Client: The target is the sigma subunit of a fungal AP complex, an adaptor in membrane trafficking. Its sequence is: MSIKYLFLLSRQGKIRLAKWYDTISQKEKGKITRELSTLILSRRAKMCNVLEYKDMKIVYRRYASLFFIVGIESGDNELLALEIIHRFVEQMDKMYGNVCELDIIFGFDKAYHILDELLLDGYIQESSKKEVLRRVGQQDELENMDELDQILA

The starting design, a 90-residue minibinder, is: SDEPIRRVIRFLRRAGDPVLERLARKAQRILEAGGNALFRTLQMLYRLLRHKRMSPRQRRIAKEAARMLLDYVDRNGLFQELMRFRRANR

Structure prediction before any mutation:
């Protein structure tokens, strides 16, 4: 019961984040990415979130304008993969607050760290977990143009 | 081609929002100075989206602007250059 790979694809089929828990050649990684992009991007939103790919079961979910994709063996329980996607999304929302695609791009180190705390060599980690607390600043409307200029620097 | 960034600048100005207008003006200045307006605008959009005082409307518009530029990045194979830019400009 292990995850073989997990990756995030843009709407154009480009990798934003990837973890490969199996030994897979670079050529095969490229082929898997290309073929799964074609299959998943062509599916309508109402279609089942599970598909067959060769001898694998592929579980995916769209969130934050990205496709979250998990590969498991055909005999494995797809609910495990859905739970991993759910936990990953939940932890990112706690870390970033309303996670968006740019958070994955500009904060990818944090995203990889979250994933590494959820999975070890493709297995769900259930050991004592460090709580990831959302850092909450005070919320006021952005009205100070000098503050804005510093943010945009 | 400068057309994707010019299209995003126009999109942001059309929103009628002082915050997004200020970002668009900065993007325009970077473009006119010969700088990397594409990656810098994505960075500015990220910094703005990370700011917790954005309204839902501002957030939605900033996300759409980012999507337009990221689509261009993807279509032109520029994502690894964007990641190098991010590393160099942390």
């Amino acid at each position: 019961m292990s995850i073989k790979y997990l990756f995030l694809l843009s709407r154009q089929g480009k990798i934003r984040l990837a973890k490969w828990y199996d030994t897979i050649s670079q050529k095969e990684k490229g082929k898997i990415t290309r073929e799964l992009s074609t299959l998943i991007l062509s599916r309508r939103a109402k279609m089942c979130n599970v598909l067959e790919y060769k001898d694998m079961k592929i579980v995916y979910r769209r969130y934050a304008s990205l496709f979250f994709i998990v590969g498991i063996e055909s005999g494995d329980n797809e609910l495990l993969a859905l739970e991993i996607i759910h936990r990953f999304v939940e932890q990112m929302d706690k870390m970033y607050g309303n996670v968006c695609e740019l958070d994955i791009i500009f904060g990818f180190d944090k995203a990889y760290h979250i994933l590494d705390e959820l999975l070890l060599d493709g297995y769900i980690q259930e050991s004592s977990k460090k709580e990831v607390l959302r850092r909450v600043g005070q919320q006021d409307e952005l009205e100070n143009m000098d503050e804005l200029d510093q943010i945009l620097a | 081609s400068d057309e994707p960034i010019r299209r995003v600048i126009r999109f942001l100005r059309r929103a009628g929002d002082p915050v997004l207008e200020r970002l668009a003006r900065k993007a325009q200045r970077i473009l006119e100075a010969g700088g990397n307006a594409l990656f810098r605008t994505l960075q500015m959009l990220y910094r703005l989206l990370r700011h917790k005082r954005m309204s839902p409307r501002q957030r939605r518009i900033a996300k759409e602007a980012a999507r337009m530029l990221l689509d261009y990045v993807d279509r032109n194979g520029l994502f690894q250059e964007l990641m190098r830019f991010r590393r160099a400009n942390r």

Where does it sit?

Consultant: Against the target's Tyr96 to Asp109 segment, the region around Arg16, and the C-terminal stretch. Every structure and effect described here comes from computational prediction, not measurement. Each variant is compared with the best design so far, called the reference.

Client: What does Arg47→Met do in the binder's third helix?

Consultant: Predicted binding is essentially unchanged, so the start remains the reference. Methionine keeps the contact with target Ile151 and adds Glu147, while the binder shifts, trading other contacts. The positive charge seems dispensable here.

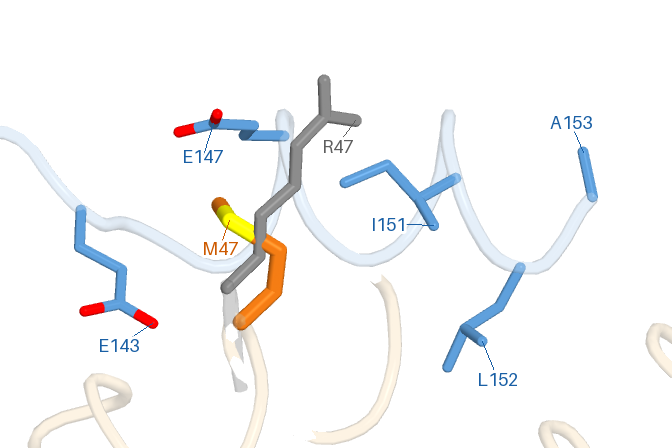
Arg47→Met near target Glu147 and Ile151, with the old side chain gray, the new one orange and target residues blue. Each close-up shows one of several predicted models, with close polar atoms joined by dashes; the description keeps to bonds found in a majority of the models.

Client: And Leu23→Ala, in the second helix?

Consultant: Predicted binding is greatly improved, and this becomes the reference. Leucine rests against target Leu152, whereas alanine only grazes it. The binder repositions, giving up contacts with target Leu142 and Met145, while its Lys26 reaches Ala153 and its Arg29 hydrogen-bonds to the backbone of Leu152 and Ala153. The smaller side chain probably lets the helix settle better against the target's end.

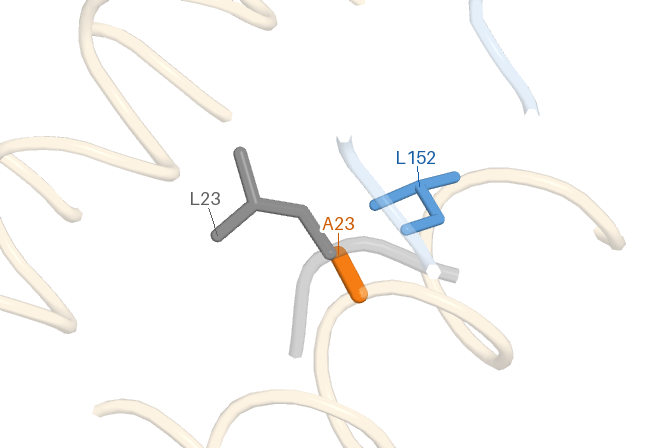
Leu23→Ala beside target Leu152.

Client: What about Gln43→Met, in the third helix?

Consultant: It is predicted to be tolerated, without benefit, and is not kept. Both side chains touch target Phe106, so a more hydrophobic one apparently adds little.

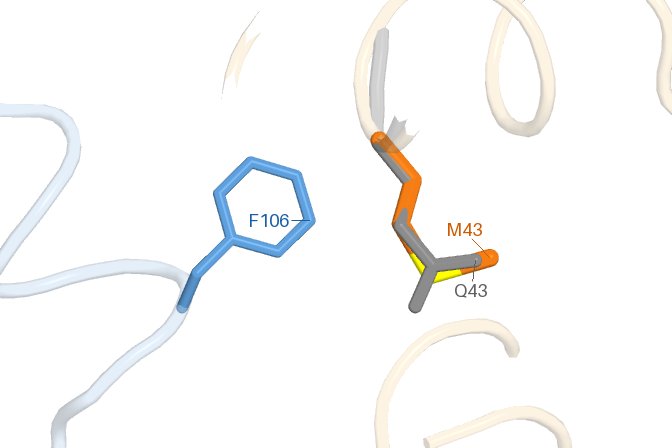
Gln43→Met beside target Phe106.

Client: How does Arg50→Ala fare, further along that helix?

Consultant: The calculation strongly disfavors it. In the reference, arginine lies against target Tyr96, hydrogen-bonds to the backbone of Tyr96, Gly97 and Asn98, and forms a salt bridge with Asp103. A methyl group can supply none of those polar bonds. The variant has no reliably predicted placement, which suggests the loss of an anchor.

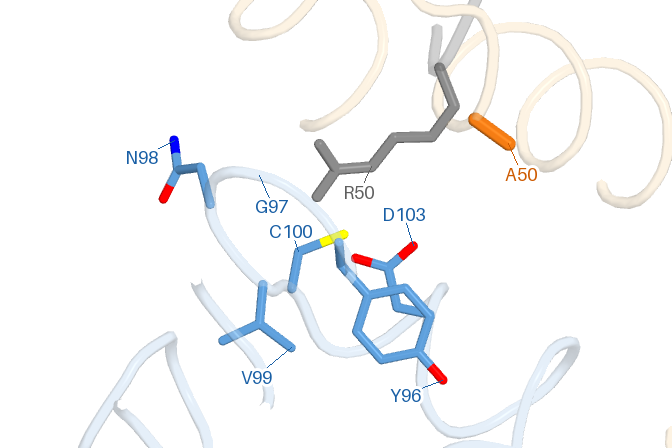
Arg50→Ala with target Tyr96, Gly97, Asn98 and Asp103.

Client: And Tyr46→His, one turn earlier?

Consultant: Predicted binding is reduced. Histidine retains the hydrogen bond to target Asp103 and the contacts with Leu102 and Phe106, but no longer packs against Asp103. Binder Lys63 also loses target Cys100. The smaller ring may fill this space less well.

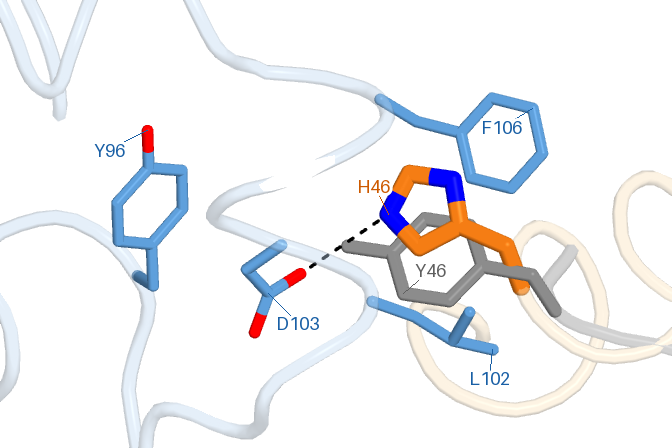
Tyr46→His among target Leu102, Asp103 and Phe106.

Client: What happens with Leu42→Met, in the same helix?

Consultant: It outperforms the reference in silico and is carried forward. Either residue contacts target Phe106, but binder Leu82 now reaches that ring too, and binder Arg53 meets target Leu148. Flexible, unbranched methionine may allow a closer fit around the ring.

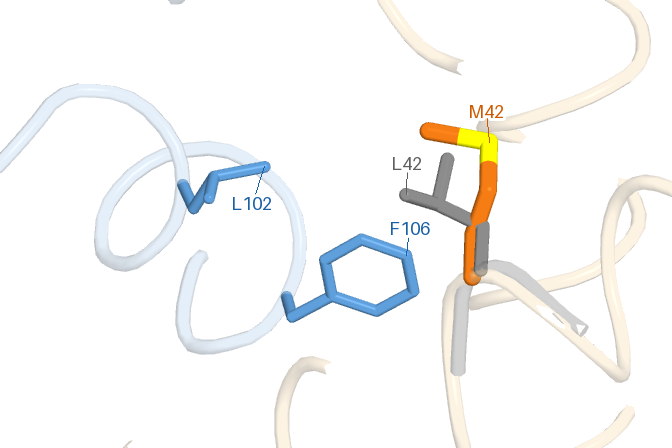
Leu42→Met near target Leu102 and Phe106.

Client: What of Arg22→His, in the second helix?

Consultant: The predicted effect is negative. Histidine still touches target Leu152 and adds a hydrogen bond to its backbone, but the salt bridge to Asp149 disappears. That acidic partner probably suits a long, positive side chain better.

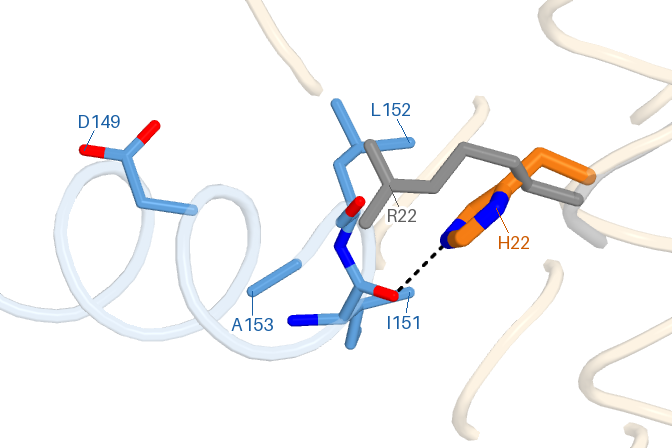
Arg22→His near target Asp149 and Leu152.

Client: And Arg67→Met, in the fourth helix?

Consultant: Predicted binding is about the same, and the reference stands. Arginine pairs with target Glu101 but also sits near the positive Arg16. Methionine gives up both the attraction and the repulsion and touches target Leu102, so the changes may cancel.

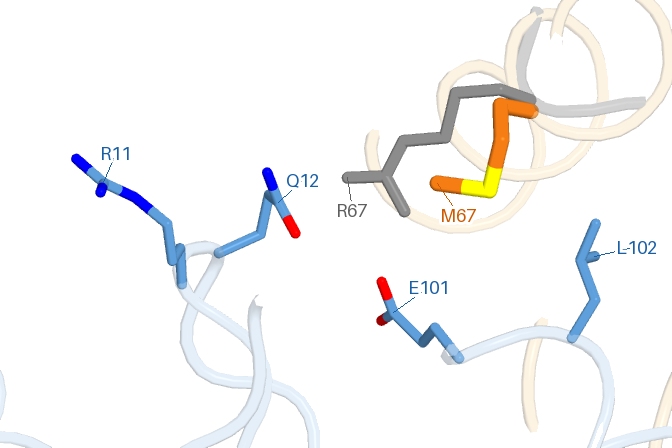
Arg67→Met near target Glu101 and Leu102.

Client: What does Arg50→Asn do?

Consultant: It is predicted to be severely damaging. Asparagine only brushes target Asp103 and Asn144, replacing neither the salt bridge nor the bonds to the backbone of Tyr96 through Asn98. Polarity without arginine's reach and charge appears insufficient.

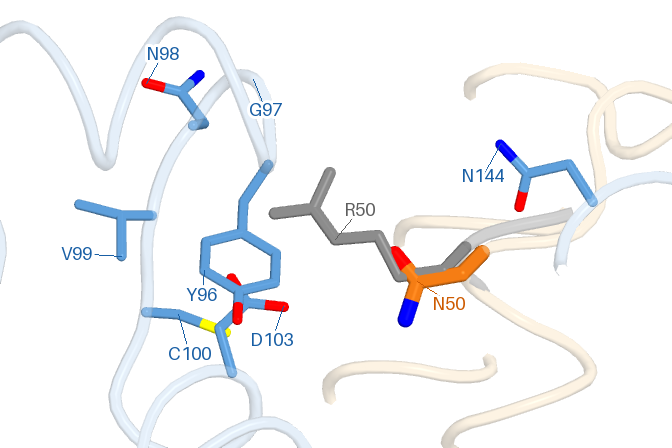
Arg50→Asn with target Tyr96, Asn98, Asp103 and Asn144.

Client: How about His51→Ser, in the loop after the third helix?

Consultant: The predicted effect is neutral, so histidine stays. It touches target Leu148 and hydrogen-bonds to the backbone of Asn144 and Leu148; serine bonds to Glu147 instead. New contacts nearby, including binder Met54 with target Leu148, may compensate for the missing ring.

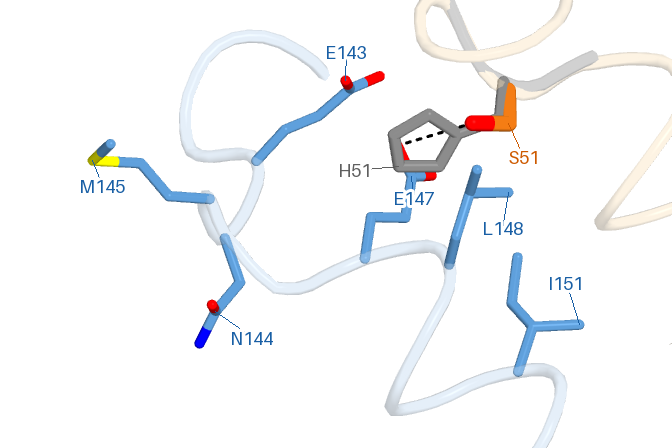
His51→Ser near target Asn144, Glu147 and Leu148.

Client: And His51→Arg?

Consultant: That variant underperforms by a wide margin in silico. Arginine loses histidine's contacts and finds no lasting partner. Binder Tyr46 also loses its hydrogen bond to target Asp103, while binder Arg50 loses its bond to Tyr96 and approaches the target's positive Lys110. A long, charged residue here seems to unsettle the neighboring polar network.

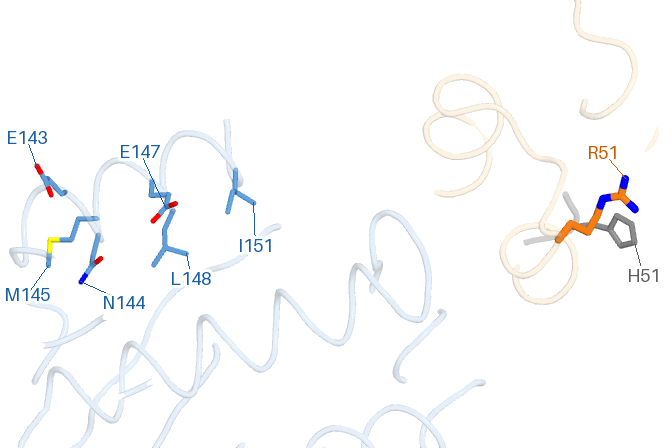
His51→Arg near target Asn144, Leu148 and Ile151.

Client: What about Arg86→Leu, in the fifth helix?

Consultant: The calculation favors it, making it the new reference. Leucine forfeits a hydrogen bond to the backbone of target Phe106, but stays against Phe106 and Phe108 and adds Ile105. Although binder Leu82 loses its contacts there, this hydrophobic patch plausibly prefers a nonpolar partner at position 86.

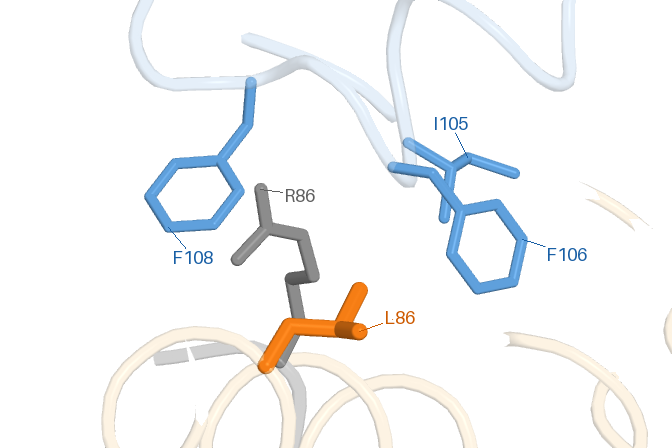
Arg86→Leu with target Ile105, Phe106 and Phe108.

Client: And Arg29→Met, back in the second helix?

Consultant: Predicted binding is effectively unchanged, and the edit is not kept. The hydrogen bonds to the backbone of target Leu152 and Ala153 vanish, and methionine makes no consistent contact. Binder Arg22 loses its salt bridge, but it and Lys26 now engage target Ile151, which may offset the losses.

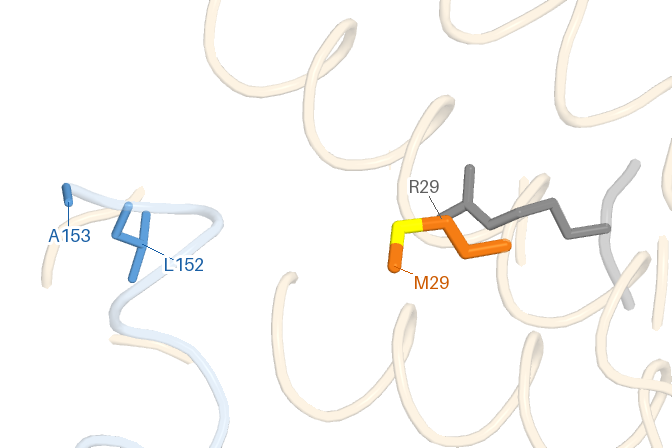
Arg29→Met near target Leu152 and Ala153.

Client: How does Arg50→Gly compare?

Consultant: Predicted binding is reduced. Glycine makes a backbone hydrogen bond to target Asn144 but has no side chain to reach Asp103 or the Tyr96 to Asn98 backbone. The drop is smaller than with alanine or asparagine, though the references differ and the contacts do not clearly explain the gap.

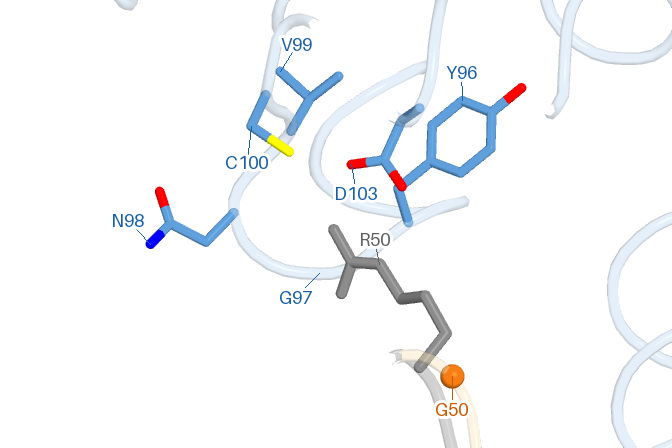
Arg50→Gly with target Tyr96, Gly97, Asn98 and Asp103.

Client: And Met42→Tyr?

Consultant: The predicted effect is strongly negative. Tyrosine contacts target Leu102 and Ile105 in place of Phe106, and binder Ala66 loses its contact with Leu102. The rigid ring may be too bulky for a space that accepts leucine and favors methionine.

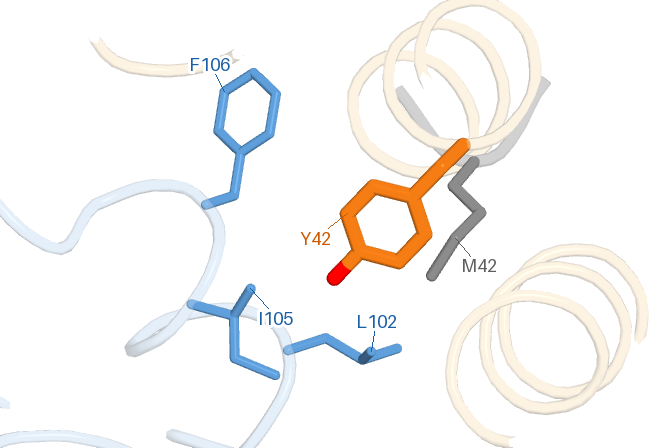
Met42→Tyr among target Leu102, Ile105 and Phe106.

Client: Which design ranks highest overall?

Consultant: Leu23→Ala/Leu42→Met/Arg86→Leu, which far outperforms the start in silico and has a confidently predicted interface. Its sequence is: SDEPIRRVIRFLRRAGDPVLERAARKAQRILEAGGNALFRTMQMLYRLLRHKRMSPRQRRIAKEAARMLLDYVDRNGLFQELMRFLRANR

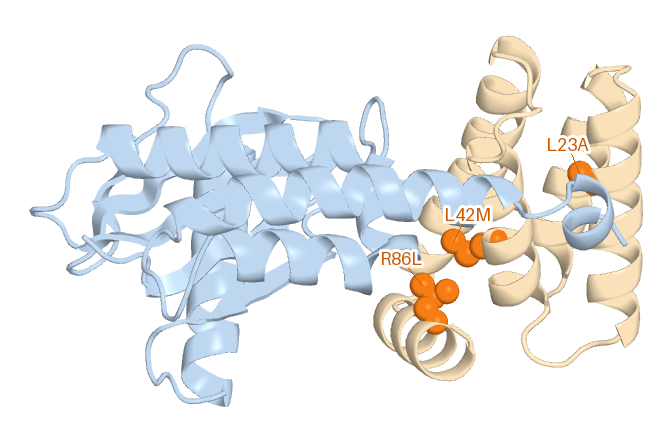
The final complex, with the target pale blue, the binder pale orange and the side chains that differ from the start as orange spheres.

Client: So what does this target want from a binder?

Consultant: The predictions favor a polar anchor beside well-fitted hydrophobic contacts. The anchor is binder Arg50, linking target Asp103 with the Tyr96 to Asn98 backbone, supported by tyrosine at binder position 46. Around target Phe106, they favor flexible methionine at binder position 42 and leucine at 86. Facing the target's C-terminus, they prefer small alanine to leucine at 23, and arginine to histidine at 22.

Binder positions 29, 43, 47 and 67 each accept methionine, and 51 accepts serine, without predicted gain. The calculations argue against shortening Arg50, shrinking Tyr46 to histidine, or placing tyrosine at 42 or arginine at 51.